Client: The target is an archaeal protein, RNase P component 2: MGVKEFRHRYIVFEIDAPRAIERWELIKEFQRRASQMGLDQSDEIRPWLTAFQTNRGILRCSHCDKDKAIELLTSISEVGDDRVKISISTITTSGTIRKAKESL

The starting design is an 81-residue minibinder: VPEKKIEKMAEKKMDKAPKNPEEAANYVAYDAVAEFMAEIEEEEEKMSGEKQREITKFLIKLYKKFKKKFKKKFKKKLKKS

Co-folded model of the target and the binder:
């Protein structure tokens, strides 16, 4: 049996958009894309938007799913009923929330 | 019990939710759980990995339960409108 240490990973991201993006708009697209990628089928791997302010946020995931969580974020190119075009990029990843919050 | 606290957090978000009942339920359930996760993040990091995994599994079950519950609530609100 290998070591099964569960730890959270925090991905700090930034949105480049022509208007302010509301939290609910982002959550809707995030949930839709996670479903398309099959990330909503396990009790352990769903990424969570634990912080969002203006144009930066923190996505929490398990450390094993970091690459999938980054793929999810960067694959979102439109949000809202008006389908405004956006670009999401990662600023940093962190094993602690304290370090992640320093990049907000 | 954190279930009641998270449920109240979701209820507070109903006024800002989208008009579509399913989208609204998904939003309030997800965001309430995410907000609770943010509230406990620093204390949770002090816990063992096993405990962190246990808490995450519990919160995901609540999220799924609240999606169903709030979908019904939003459908009832539309019928009254």
């Amino acid at each position: 049996m290998g070591v099964k240490e569960f730890r959270h990973r925090y991905i700090v991201f930034e949105i480049d958009a022509p208007r302010a993006i509301e939290r609910w708009e982002l959550i809707k697209e995030f949930q839709r894309r996670a479903s398309q990628m099959g990330l909503d089928q396990s009790d352990e791997i769903r990424p969570w938007l634990t912080a969002f302010q203006t144009n930066r946020g923190i996505l929490r995931c398990s450390h094993c799913d970091k690459d999938k969580a980054i793929e999810l974020l960067t694959s979102i190119s439109e949000v809202g009923d008006d389908r405004v075009k956006i670009s999401i990029s990662t600023i940093t990843t962190s094993g602690t929330i304290r370090k992640a919050k320093e990049s907000l | 019990v954190p279930e009641k606290k998270i449920e109240k957090m979701a209820e507070k978000k109903m006024d800002k939710a989208p008009k579509n009942p399913e989208e609204a339920a998904n939003y309030v359930a997800y965001d309430a759980v995410a907000e609770f996760m943010a509230e406990i993040e620093e204390e949770e990091e002090k816990m063992s990995g096993e405990k962190q995994r246990e808490i995450t599994k519990f919160l995901i079950k609540l999220y799924k339960k609240f999606k169903k519950k709030f979908k019904k609530k939003f459908k009832k609100k539309l019928k009254k409108s």

How does it sit?

Consultant: Its second and third helices form most of the interface. Binder Tyr30 nestles among the target's Ile27, Phe30, Gln31, Trp48 and Leu49, while binder Val33, Met37, Ile60 and Tyr63 also meet Trp48. Salt bridges reach the target's Arg23, Lys28, Asp43, Glu44 and Arg60. All structures here are computed models, and all binding outcomes are predictions drawn from them.

Client: Briefly, what do the binder mutations E23P, E41R and E45T do to binding?

Consultant: They are predicted to impair it severely. Originally, binder Glu23 pairs with target Lys28, Glu41 rests on target Ile97, and Glu45 hydrogen-bonds to target Tyr10 and the Ile97 backbone. The mutant has no reliable placement, so its contacts are unknown. A helical proline or the loss of acids facing a basic surface could be responsible.

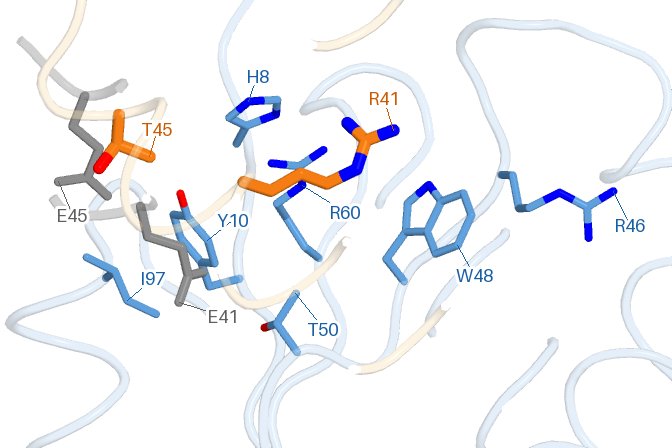
E41R and E45T, overlaid on the earlier pose near target Tyr10, Arg60 and Ile97, with old side chains gray, new ones orange and target residues blue. Dashes in these pictures mark polar contacts in a single prediction; the text goes by what most predictions agree on, which may be fewer bonds.

Client: True or false: Y30E, Q52E and K64M would favor binding over the current lead, still the starting design.

Consultant: False; they are expected to disfavor it. Binder Glu30 finds target Gln31 and Arg46, but gives up the tyrosine's packing against target Phe30 and Leu49 and its backbone hydrogen bonds. Binder Glu52 adds a hydrogen bond to target His8, while Met64 forfeits the salt bridge to target Asp43. The new polar contacts apparently cannot repay those losses.

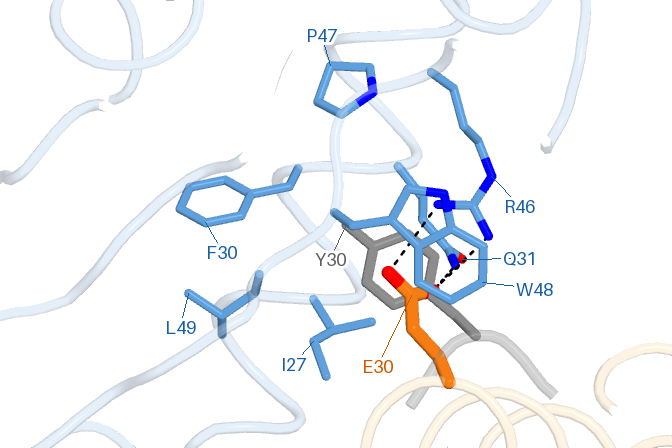
Y30E beside target Gln31, Arg46, Trp48 and Leu49.

Client: Any binding penalty from I60V?

Consultant: None predicted, and no bonus either. The shorter side chain on the binder's third helix keeps target Asp43 but no longer reaches Trp48. Other binder residues cover that ring, which may explain the tolerance.

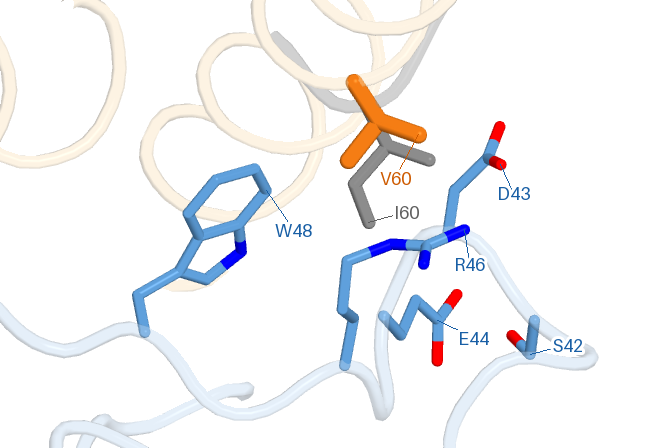
I60V near target Asp43 and Trp48.

Client: E23R and binding?

Consultant: Essentially unchanged, in the prediction. The binder's new arginine faces a like charge in target Lys28, the glutamate's former partner, but forms a salt bridge with target Asp81. One pairing seems to replace the other.

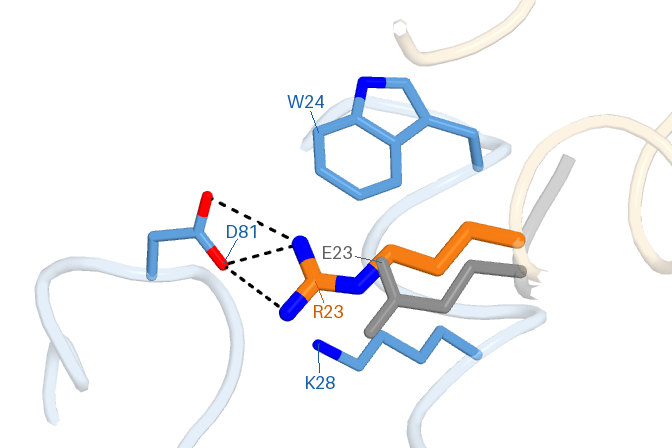
E23R near target Lys28 and Asp81.

Client: True or false: P18G, E41F and M47D would improve on the current lead.

Consultant: False; modelled binding stays about level. In the binder's loops, Gly18 loses proline's contact with target Trp24, and Asp47 loses a faint one with target Arg7. Binder Phe41 lies against target Arg60 instead of Ile97, which binder Glu42 now covers, perhaps compensating.

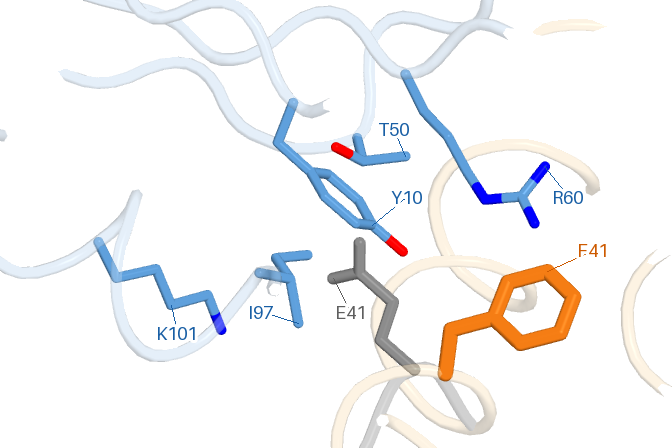
E41F near target Arg60 and Ile97.

Client: Does E44Q cost any binding?

Consultant: No cost is predicted, and no gain. Binder Glu44 hydrogen-bonds to target His8 and pairs with target Arg60; glutamine keeps only a hydrogen bond to that arginine. The charge here looks dispensable.

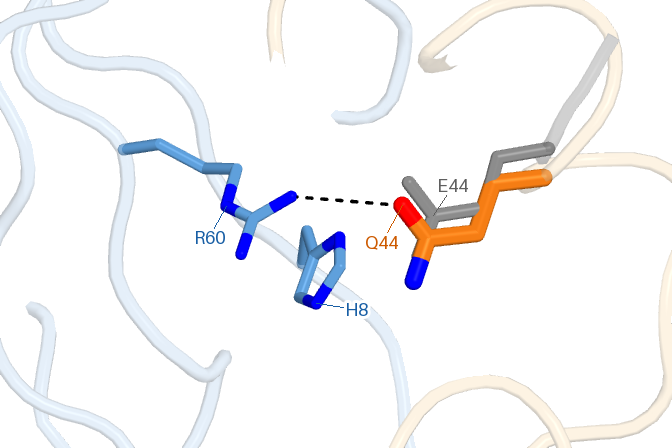
E44Q beside target His8 and Arg60.

Client: Briefly, Y30L, E44Q and R53N?

Consultant: They sharply impair predicted binding. No trustworthy pose emerges to show new contacts. The binder loses its Tyr30 ring and also Arg53, which lay against target Phe6 and paired with target Glu44. Since E44Q alone is tolerated, suspicion falls on those losses, though their shares cannot be separated.

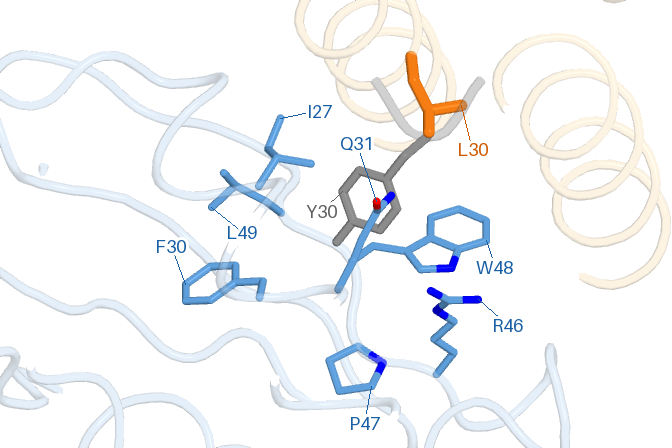
Y30L with target Ile27, Phe30, Trp48 and Leu49.

Client: True or false: D31P, E44S and I60L would favor binding.

Consultant: False; the models strongly disfavor them. Binder Pro31 still touches target Arg23 but lacks aspartate's salt bridge, and Ser44 has no lasting partner. Binder Leu60 retains target Asp43 and Trp48 and adds target Glu44. Proline may distort the second helix, which would fit binder Val33 losing its hold on Trp48.

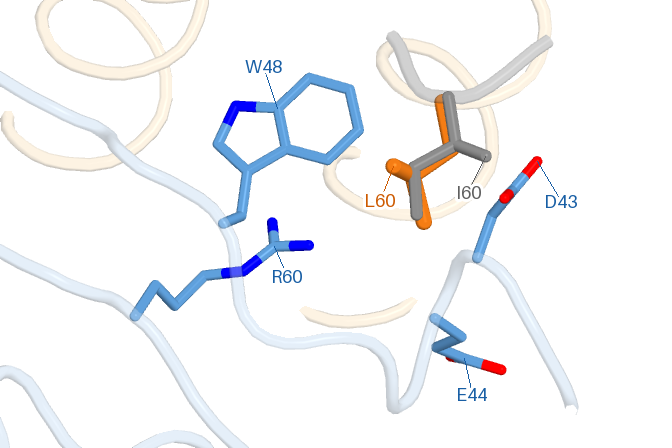
I60L near target Asp43, Glu44 and Trp48, with the old binder overlaid on the new pose.

Client: Any penalty from Y30F?

Consultant: Neither penalty nor bonus is expected. Without its hydroxyl, the binder's ring loses hydrogen bonds to the backbone of target Pro47 and Leu49, yet stays against target Ile27, Gln31 and Trp48. That suggests aromatic packing matters more here than those bonds.

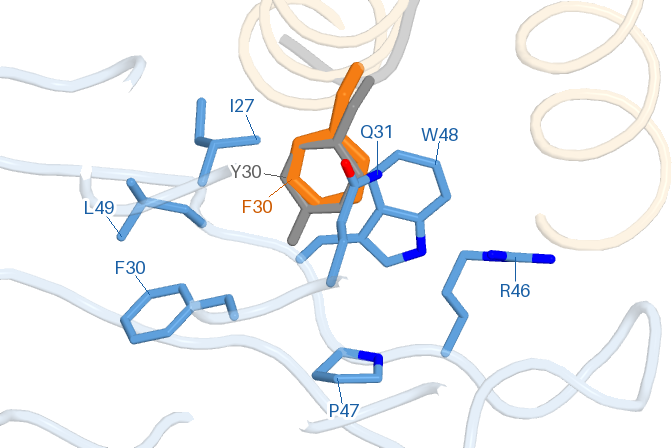
Y30F among target Ile27, Pro47, Trp48 and Leu49.

Client: In short, how do Y27M, Y30F and E44M affect binding?

Consultant: They greatly impair it in the prediction. Binder Met27 keeps target Trp24 but loses target Ile27, the new phenylalanine meets only target Ile27 and Trp48, and binder Met44 merely grazes target Arg60. Y30F is harmless alone, but thinning the neighboring aromatic packing while removing polar contacts may be too much.

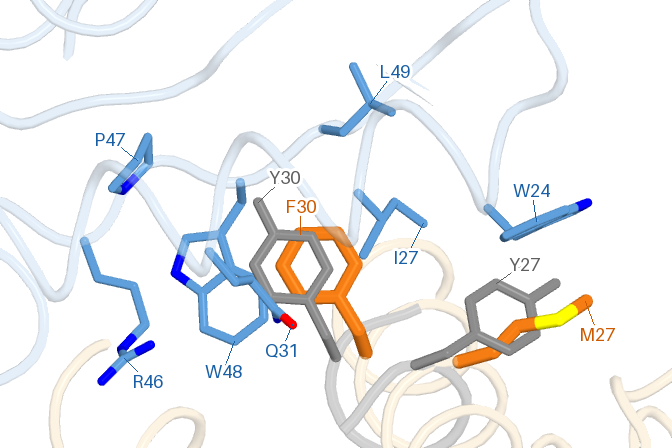
Y30F and Y27M near target Trp24, Ile27 and Trp48.

Client: True or false: P18S, A38R and E41V would strengthen binding.

Consultant: False; computed binding is much the same, so the starting design remains the current lead. Binder Ser18 lets go of target Trp24. Where alanine rested on target Thr50, binder Arg38 hydrogen-bonds to its backbone, but approaches the like-charged target Arg23. Binder Val41 keeps target Ile97 and adds Tyr10. Gains and losses plausibly cancel.

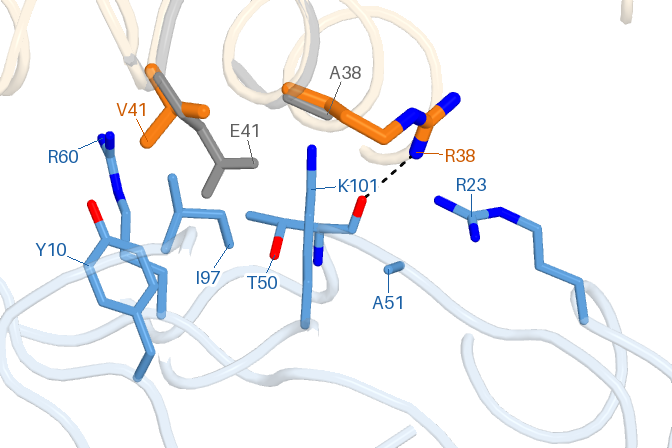
E41V and A38R near target Tyr10, Arg23, Thr50 and Ile97.

Client: Any binding penalty from D31H, E41D and K57R?

Consultant: None; they bring a predicted bonus, and this mutant becomes the current lead. Binder Asp41 still lies against target Ile97 and now hydrogen-bonds to its backbone and to target Tyr10. Binder His31 trades the salt bridge with target Arg23 for a hydrogen bond, while Arg57 preserves the pairing with target Glu44. The shorter acid may fit its site better, but no mutant tests it alone.

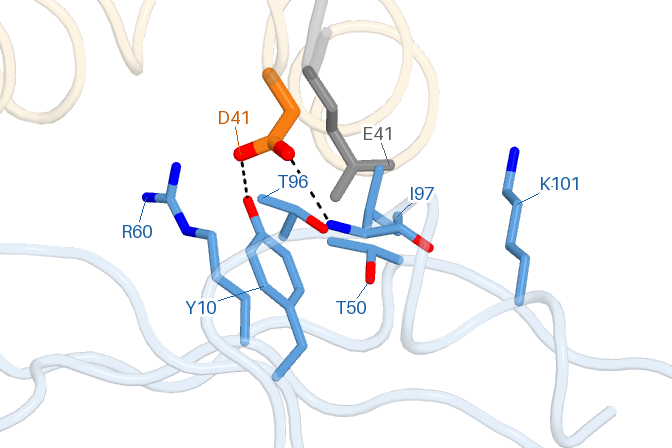
E41D beside target Tyr10, Arg60 and Ile97.

Client: Briefly, A34M, E44Q and E45R on that new lead?

Consultant: They impair predicted binding badly, leaving no dependable pose. In the lead, binder Ala34 just brushes target Trp48, Leu49 and Thr50, and binder Glu45 skims target Arg7 and Thr96. Methionine might crowd the first site, and arginine might be repelled at the second, but there are no new contacts to confirm either idea.

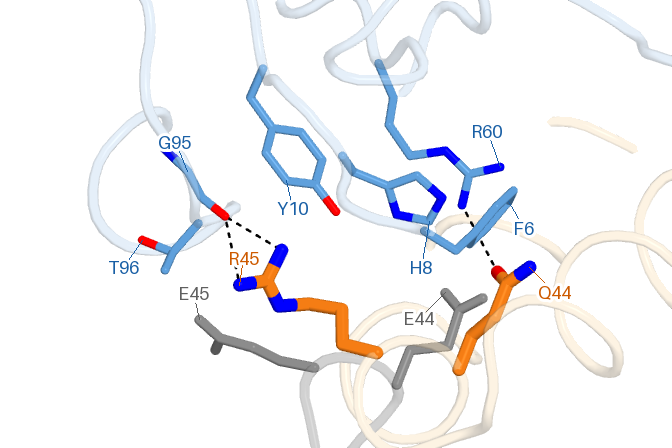
E45R and E44Q with target His8, Tyr10, Arg60 and Thr96.

Client: True or false: relative to the current lead, E43F would favor binding.

Consultant: True, by prediction, and it is carried forward. Binder Glu43 had no stable partner, and phenylalanine only grazes target Arg98, so direct contact explains little. Nearby, binder Glu42 gains a salt bridge to target Lys101, and binder Glu44 exchanges target Arg60 for Tyr10. The benefit may come through these neighbors.

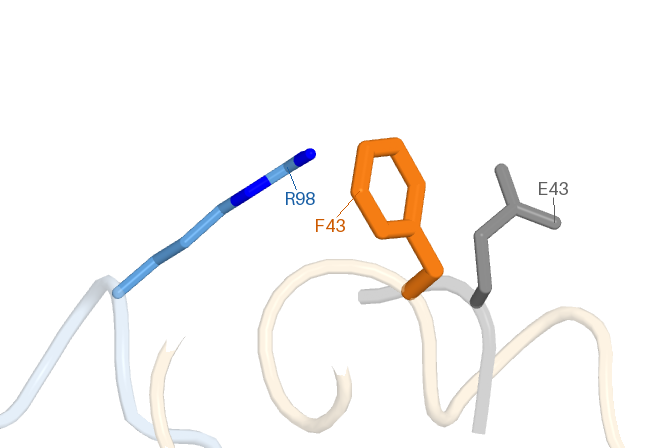
E43F near target Arg98.

Client: Is there a penalty for adding T56N, I60M and K80A?

Consultant: None; modelled binding improves, making this the current lead. Binder Asn56 keeps threonine's hydrogen bond to target Arg60 and adds others to target His8 and the backbone of target Glu44. Binder Met60 meets target Asp43, Arg46 and Trp48 as isoleucine did, and binder position 80 has no steady partner either way. An amide that both donates and accepts hydrogen bonds could explain the gain, though the mutations come together.

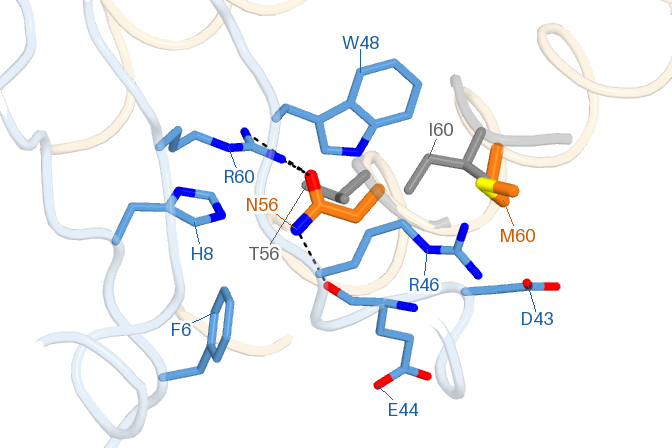
T56N and I60M near target His8, Glu44, Trp48 and Arg60.

Client: Briefly, V33Q, G49R and Q52K?

Consultant: They are predicted to weaken binding greatly. Binder Gln33 still meets target Trp48, but is polar where valine was hydrophobic. Binder Arg49 leans on target Phe6 and lacks glycine's backbone hydrogen bond to target Glu5. Binder Lys52 keeps Phe6 but loses target His8, and binder Asn56 also loses its bonds to His8 and the target's Glu44 backbone. Disruption of that polar network probably contributes.

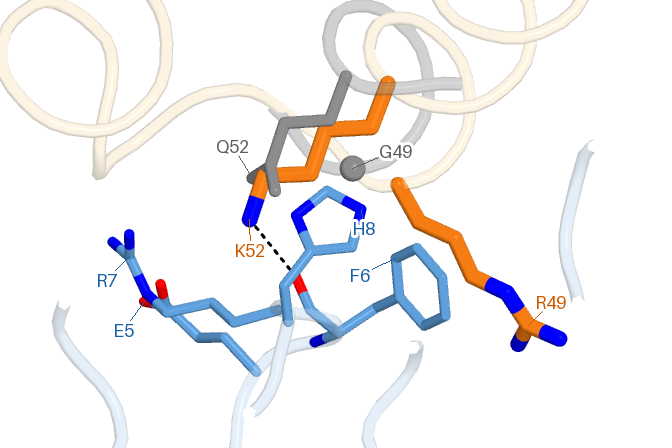
G49R and Q52K near target Glu5, Phe6 and His8.

Client: Which design comes out best overall?

Consultant: The one carrying D31H, E41D, E43F, T56N, K57R, I60M and K80A. It has a confidently modelled interface and is predicted to bind far better than the start: VPEKKIEKMAEKKMDKAPKNPEEAANYVAYHAVAEFMAEIDEFEEKMSGEKQREINRFLMKLYKKFKKKFKKKFKKKLKAS

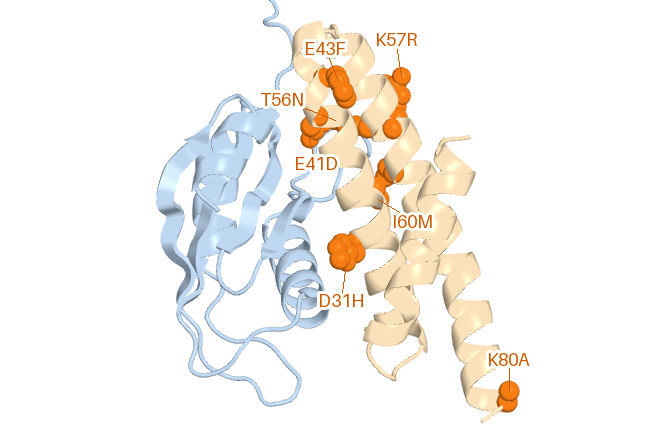
The whole final complex, target pale blue and binder pale orange, with side chains that differ from the start as orange spheres.

Client: So what does this target want from a binder?

Consultant: The predictions favor a hydrophobic center around target Trp48 and Ile27: an aromatic ring at binder position 30, supported by binder Tyr27, Val33, Met37, Tyr63 and a nonpolar residue at 60.

Around it, they favor compact polar side chains, with binder Asp41 reaching target Tyr10 and Arg60, and binder Gln52 and Asn56 bonding to target His8. The best design also matches charges, placing binder Glu42 and Glu45 by target Arg98, and binder Arg53 and Arg57 by target Glu44. Phenylalanine is favored at binder position 43, possibly indirectly, while positions 18 and 23 allow some variety.

They argue against prolines in the binder's second helix, losing its rings at 27 or 30, replacing its Glu45, and putting long basic side chains at 49 and 52. Each of those warnings rests on combined mutations, so the blame on any one position remains an inference.